# Single-residue changes in a minibinder against a DUF4351 domain-containing protein

An arginine projecting from a target helix, met by both acidic and nonpolar binder side chains, was the most distinctive residue of this site. The target was a DUF4351 domain-containing protein from Chromatiaceae, possibly a single domain of it, and the binder was a helical design of 84 residues.

Target sequence: MATGFAARFTEQGRQQGETHLVLRLLNRRVGSVPDAYRQRIESLPVDQIETLGEDLLDFTGPADLEAWLARH

Starting binder sequence: SILEKKYNFAENAGEILMDFMQKLEEIEDPDEIDLIEEIEEEVEEIEEEIEELGPPFEFGIRLMKRMIRKIKKMIKELKKKIKQ

In silico complex, binder last:
């Protein structure tokens, strides 16, 4: 609750906030993300999370996410 | 807080823009001009609001601007088909 939004304003919170944004957009773009993939995304360094956020705009389905994770 | 509200706005705006992209991708009949113009109007409002966010939301701003560019291109292409 309070921990989540306060952490978004530090470097660790920036990563959590960006990951949260990317996961929300990913869910809308390719549908429900399996828990295993979500856990991998949550473990990505911030620069890879940002790359995923930009790349997901061109996804057309869940297979694109799977391929993306295979090469990252 | 003001920062919390800005962060929540950035996330909500991103989802709204994604929904607009999906709606535009699903248009099968180019004479749905009222929907296209409605989306165009709302995108312009969001574009103005994201300019005010500033750091530390640089990634979110960049991502939303990229979505806005894609939406504007889709609208331009749809309007071109309607003019035929």
């Amino acid at each position: 609750m309070a921990t989540g939004f306060a952490a978004r304003f530090t470097e660790q919170g920036r990563q959590q906030g960006e990951t949260h944004l990317v996961l929300r957009l990913l869910n809308r773009r390719v549908g429900s993300v399996p828990d295993a993939y979500r856990q991998r995304i949550e473990s990505l360094p911030v620069d890879q999370i940002e790359t995923l956020g930009e790349d997901l705009l061109d996804f057309t389905g869940p297979a694109d996410l799977e391929a993306w994770l295979a090469r990252h | 807080s003001i920062l919390e509200k800005k962060y929540n706005f950035a996330e909500n705006a991103g989802e709204i823009l994604m929904d607009f992209m999906q709606k535009l991708e699903e248009i099968e009949d180019p004479d749905e001009i009222d929907l296209i113009e409605e989306i165009e109007e709302e995108v312009e409002e969001i574009e103005e609001e994201i300019e005010e966010l500033g750091p530390p939301f640089e990634f979110g701003i960049r991502l939303m601007k990229r979505m806005i560019r894609k939406i504007k291109k889709m609208i331009k292409e749809l309007k071109k088909k309607i003019k035929q």

All structures and binding outcomes were computed predictions, and none was measured.

That arginine, target R28, formed a basic patch with R24 and R29, facing binder helix 1. Binder helix 3 lay against the target's nonpolar V22, L25 and L57 and its acidic E18, E50, E54 and D58. Each round made one change to the parent sequence, meaning the best design so far, initially the starting binder.

## Round 1: F59K

Binder F59, in helix 3, rested against target E18, V22 and E50. Binding was evaluated for F59K, which was predicted to hurt it greatly. Of those contacts, lysine kept only E18, and several helix 1 interactions disappeared. It formed no salt bridge with the nearby glutamates, suggesting that this spot rewarded ring packing more than complementary charge.

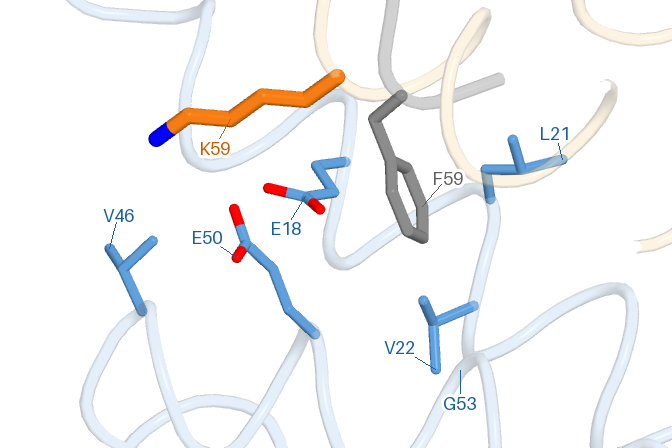
F59K is shown with the old side chain in gray, the new one in orange and target residues, including E18, V22 and E50, in blue. Each close-up shows one of several predicted models, with close polar atoms joined by dashes; some don't hold up in repeat predictions, and the text doesn't count them.

## Round 2: M18W

Binder M18, in helix 1, lay against target L25, R28 and R29. Set against the parent sequence, the M18W variant was predicted to bind far more weakly. Tryptophan reached target L56 and L57 but left L25, and the salt bridge from binder E25 to target R29 broke. The rigid indole probably could not settle where flexible methionine had.

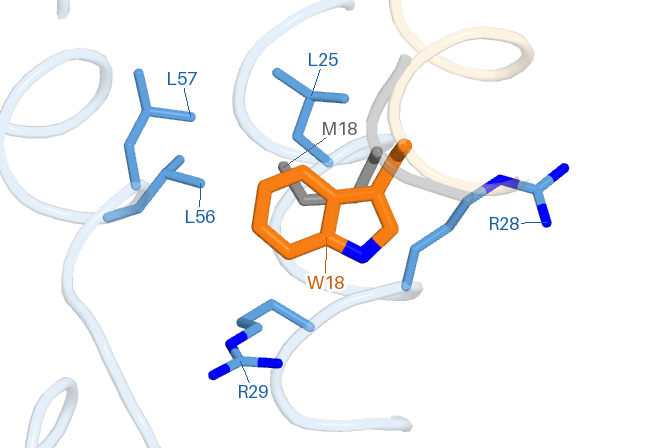
M18W is shown with target L25, R28, R29, L56 and L57.

## Round 3: D19W

Binder D19, in helix 1, formed a salt bridge with target R28. Relative to the parent sequence, D19W did not appreciably alter the predicted association. Tryptophan only grazed R28, so the bridge appeared dispensable, perhaps because binder E15 also paired with that arginine.

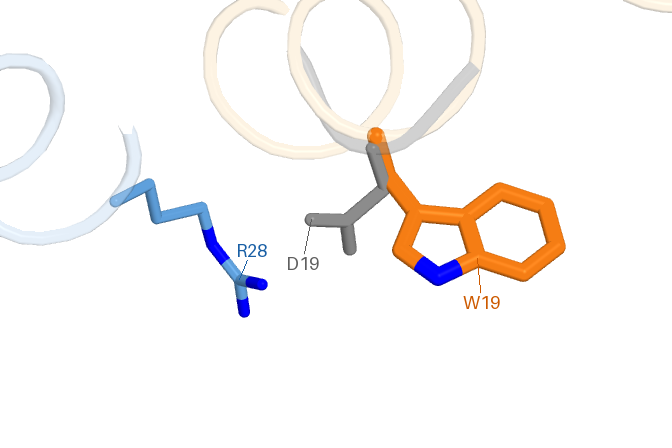
D19W is shown beside target R28.

## Round 4: M18Y

M18Y placed tyrosine where the binder's methionine touched target L25, R28 and R29. Its predicted effect on binding was negative. Tyrosine stayed against L25 and R28 and hydrogen-bonded to R29, but binder E11 lost its hydrogen bond to target H20 and its contact with target L21. Accommodating a ring here may have disturbed the seating of helix 1.

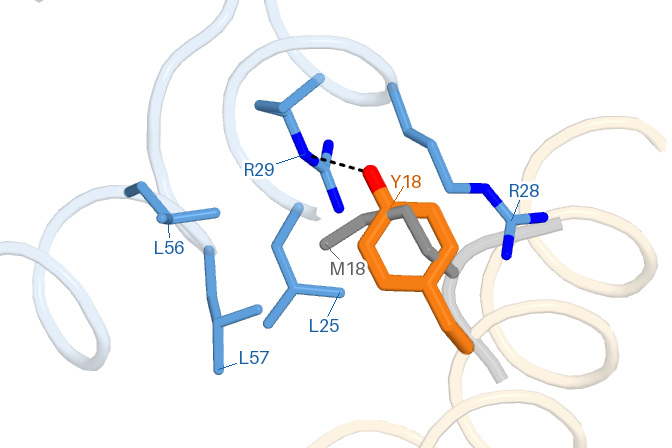
M18Y is shown with target residues including L25, R28 and R29.

## Round 5: L63S

Binder L63, in helix 3, sat among target L25, G53, E54 and L57. When evaluated, L63S severely hurt predicted binding. Serine made only marginal contact with L25, and this small polar side chain probably left a hydrophobic patch poorly covered.

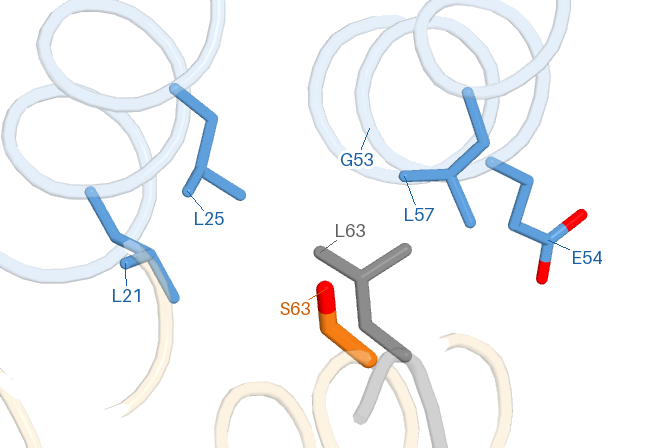
L63S is shown with target L21, L25, G53, E54 and L57.

## Round 6: Y7D

Binder Y7, in helix 1, lay over target G17 and hydrogen-bonded to its backbone. The Y7D variant and the parent sequence were predicted to bind about equally. Aspartate made no persistent contact, implying that the tyrosine had contributed little.

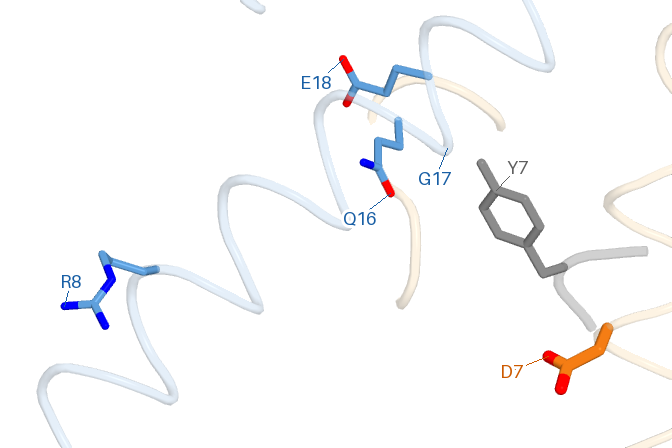
Y7D is shown with target R8, Q16, G17 and E18.

## Round 7: E4D

Binder E4, early in helix 1, had no lasting contact with the target. Relative to the parent sequence, E4D left the modelled association essentially unchanged. The shorter acid also stayed out of contact, and a hydrogen bond from binder N12 to target R24 vanished at no evident cost.

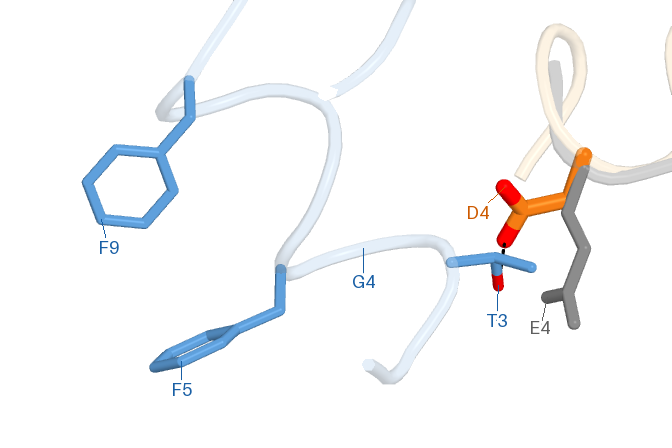
E4D is shown with target T3, G4, F5 and F9.

## Round 8: F59L

F59L substituted leucine for the binder ring that met target E18, V22 and E50. The computed effect on binding was strongly negative. Leucine retained E18 and E50 but lost V22, while helix 1 lost contacts with target L21 and R24. Hydrophobicity alone seemed insufficient without phenylalanine's reach and shape.

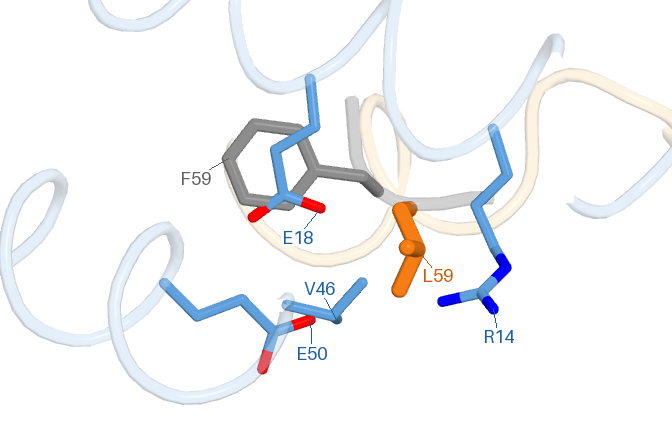
F59L is shown with target R14, E18, V46 and E50, with the old binder superimposed on the new pose.

## Round 9: E25A

Binder E25, in helix 1, paired with the charge of target R29. Binding was evaluated for E25A, which neither helped nor hurt in the prediction. Alanine gave up the salt bridge, which may have been worth little because water competes for exposed charges.

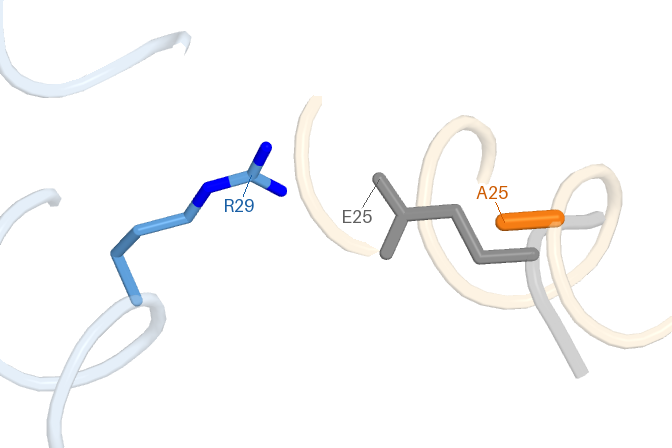
E25A is shown beside target R29.

## Round 10: Q22E

Binder Q22, in helix 1, only brushed target R28. Compared with the parent sequence, the Q22E variant was predicted to bind more weakly. The new glutamate formed a salt bridge with R28, while binder E15 exchanged its own bridge and packing there for a backbone hydrogen bond. The added acid appeared to compete for an arginine that was already engaged.

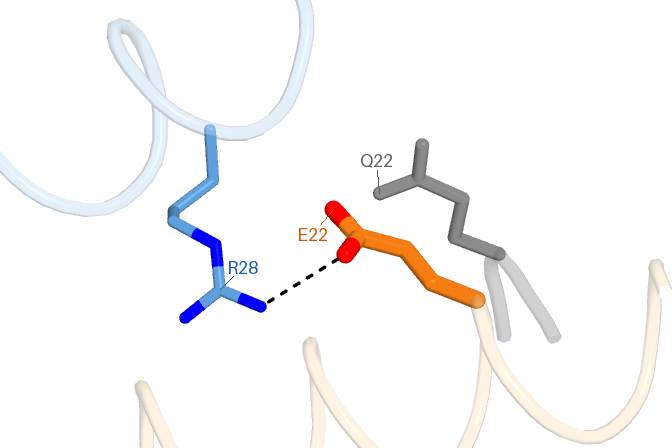
Q22E is shown beside target R28.

## Round 11: F59H

F59H put a smaller, more polar ring where the binder's phenylalanine contacted target E18, V22 and E50. Relative to the parent sequence, it greatly weakened the predicted association. Histidine kept E18 and E50 but, like lysine and leucine, missed V22 and cost binder E11 its contact with target L21. The shared pattern suggested that a large nonpolar ring helped position the whole binder.

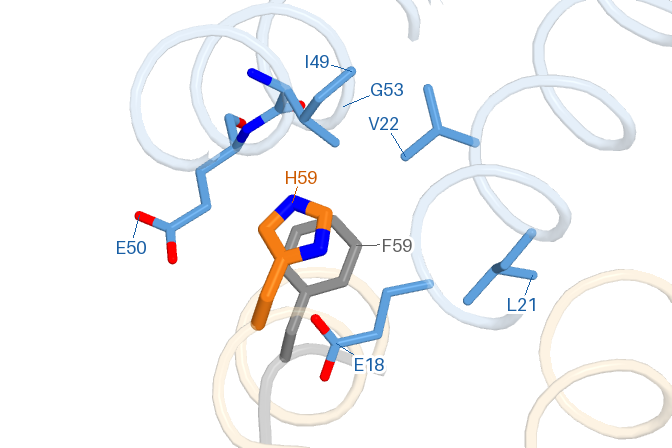
F59H is shown with target residues including E18, V22 and E50.

## Round 12: E15R

Binder E15, in helix 1, formed salt bridges with target R24 and R28. The predicted effect of E15R on binding was neutral. Arginine still lay against R28, though its charge now sat close to both target arginines. The contacts did not explain this tolerance, but it argued against those bridges being essential.

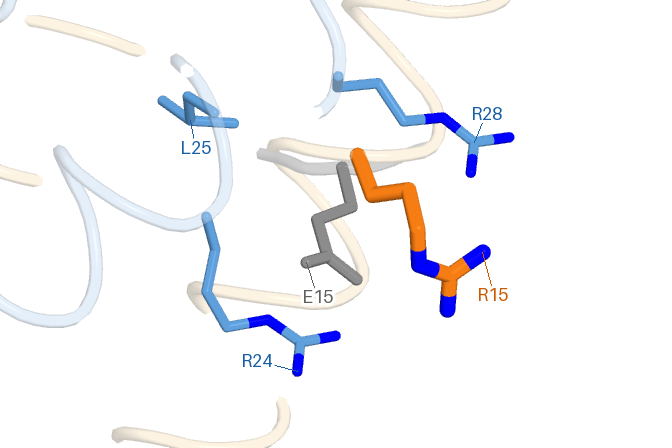
E15R is shown with target R24, L25 and R28.

## Round 13: M21V

Binder M21, in helix 1, lightly touched target R29 and L57. On evaluation, M21V hurt predicted binding. Valine kept only a faint contact with R29, and binder E11 no longer rested on target L21 or R24. A shorter, β-branched residue, less suited to a helix, may have shifted helix 1.

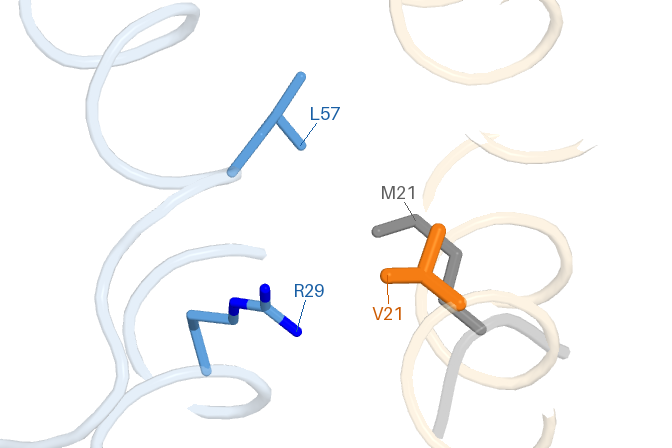
M21V is shown with target R29 and L57.

## Round 14: N12S

Binder N12, in helix 1, hydrogen-bonded to target R24. The N12S variant was expected to bind about as well as the parent sequence. Serine made no stable contact, consistent with the harmless loss of the same bond in round 7.

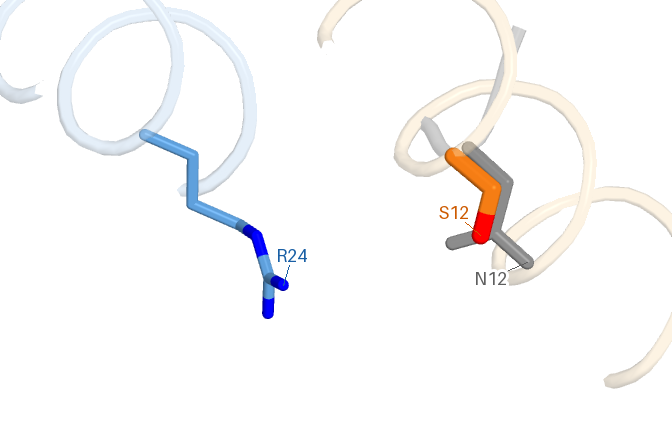
N12S is shown beside target R24.

## Round 15: Q22A

Q22A trimmed the binder glutamine that skimmed target R28. Relative to the parent sequence, it did not noticeably alter the computed association. Alanine had no sustained contact, suggesting that glutamine had offered little and that glutamate's earlier penalty came from its added charge.

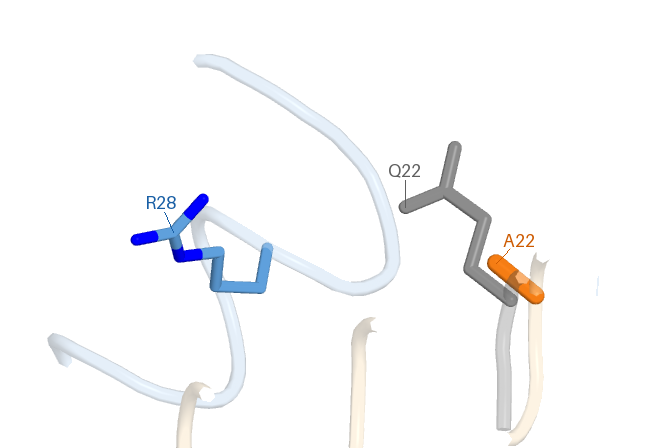
Q22A is shown beside target R28.

## Round 16: L63M

L63M exchanged the binder leucine touching target L25, G53, E54 and L57 for an unbranched nonpolar residue. Its modelled effect on binding was negative. Methionine lost L25 but retained the others. The penalty was smaller than serine's, probably because methionine still covered much of the patch.

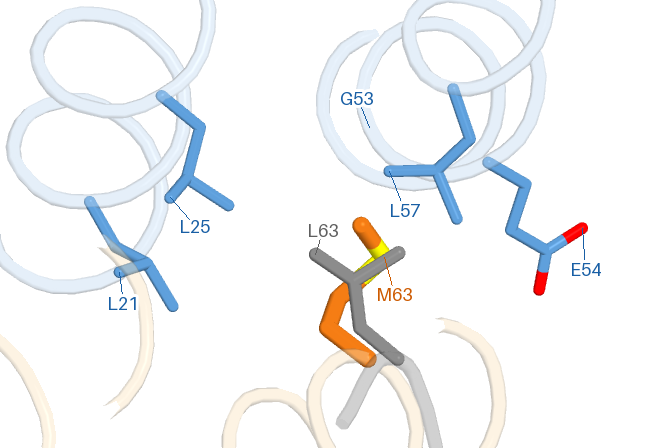
L63M is shown with target L21, L25, G53, E54 and L57.

## Round 17: Q22N

The parent sequence was still the starting binder, with Q22 in glancing contact with target R28. Binding was evaluated for Q22N, which was predicted to help. Asparagine hydrogen-bonded to the backbone of target R28 and to R29. Being one methylene shorter probably placed its neutral amide where these bonds could form. Q22N was carried forward into the parent sequence.

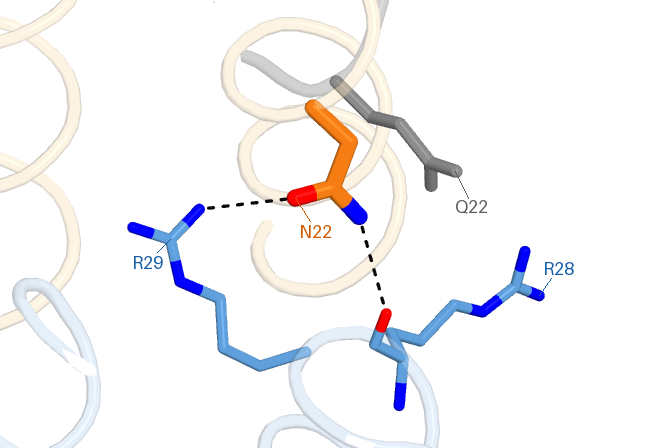
Q22N is shown with target R28 and R29.

## Round 18: G60E

Binder G60, in helix 3, scarcely reached target L21. Against the parent sequence, now containing Q22N, the G60E variant was predicted to bind more tightly. Glutamate packed against L21, although its charge came near target E18. The added packing, perhaps with greater helix stability on replacing glycine, apparently outweighed that repulsion. G60E was kept.

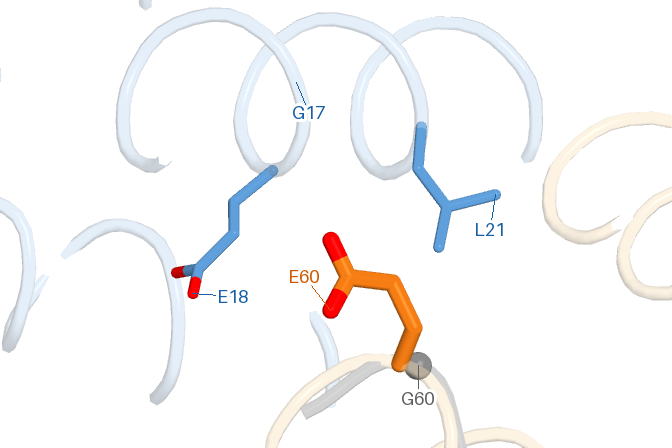
G60E is shown with target G17, E18 and L21.

## The Q22N/G60E design

The best design overall was Q22N/G60E. Its predicted binding was far better than that of the starting binder, and its interface was modelled with confidence.

Final binder sequence: SILEKKYNFAENAGEILMDFMNKLEEIEDPDEIDLIEEIEEEVEEIEEEIEELGPPFEFEIRLMKRMIRKIKKMIKELKKKIKQ

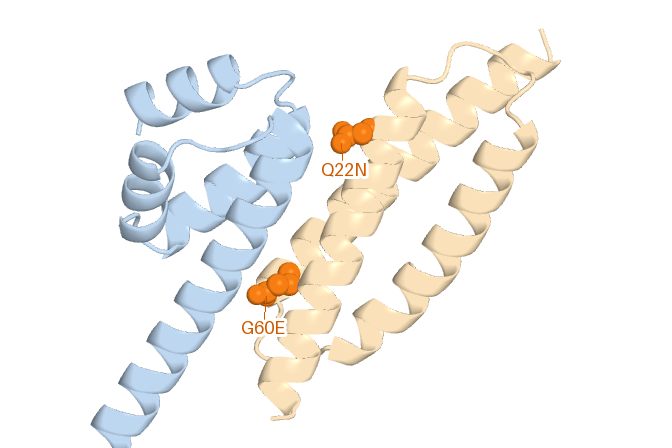
The whole final complex is shown with the target in pale blue, the binder in pale orange and the Q22N/G60E side chains as orange spheres.

## What the predictions favored for this target

The predictions favored closely fitted nonpolar side chains at the positions that appeared to carry the interface: binder F59 against target V22, binder L63 against target G53 and L57, and binder M18 against target L25, R28 and R29. Methionine was also preferred to valine at binder position 21. Gains came where the starting binder had hardly made contact, from a short neutral amide at position 22 bonding to target R28 and R29, and from glutamate at position 60 reaching target L21.

Binder positions 4, 7, 12, 15, 19 and 25 each tolerated the one substitution tried, even when a salt bridge or hydrogen bond was lost, although these changes were never combined. The changes to avoid, according to the predictions, were smaller or polar replacements at binder position 59, bulky rings at 18, serine or methionine at 63, and an extra acid at 22 competing for target R28.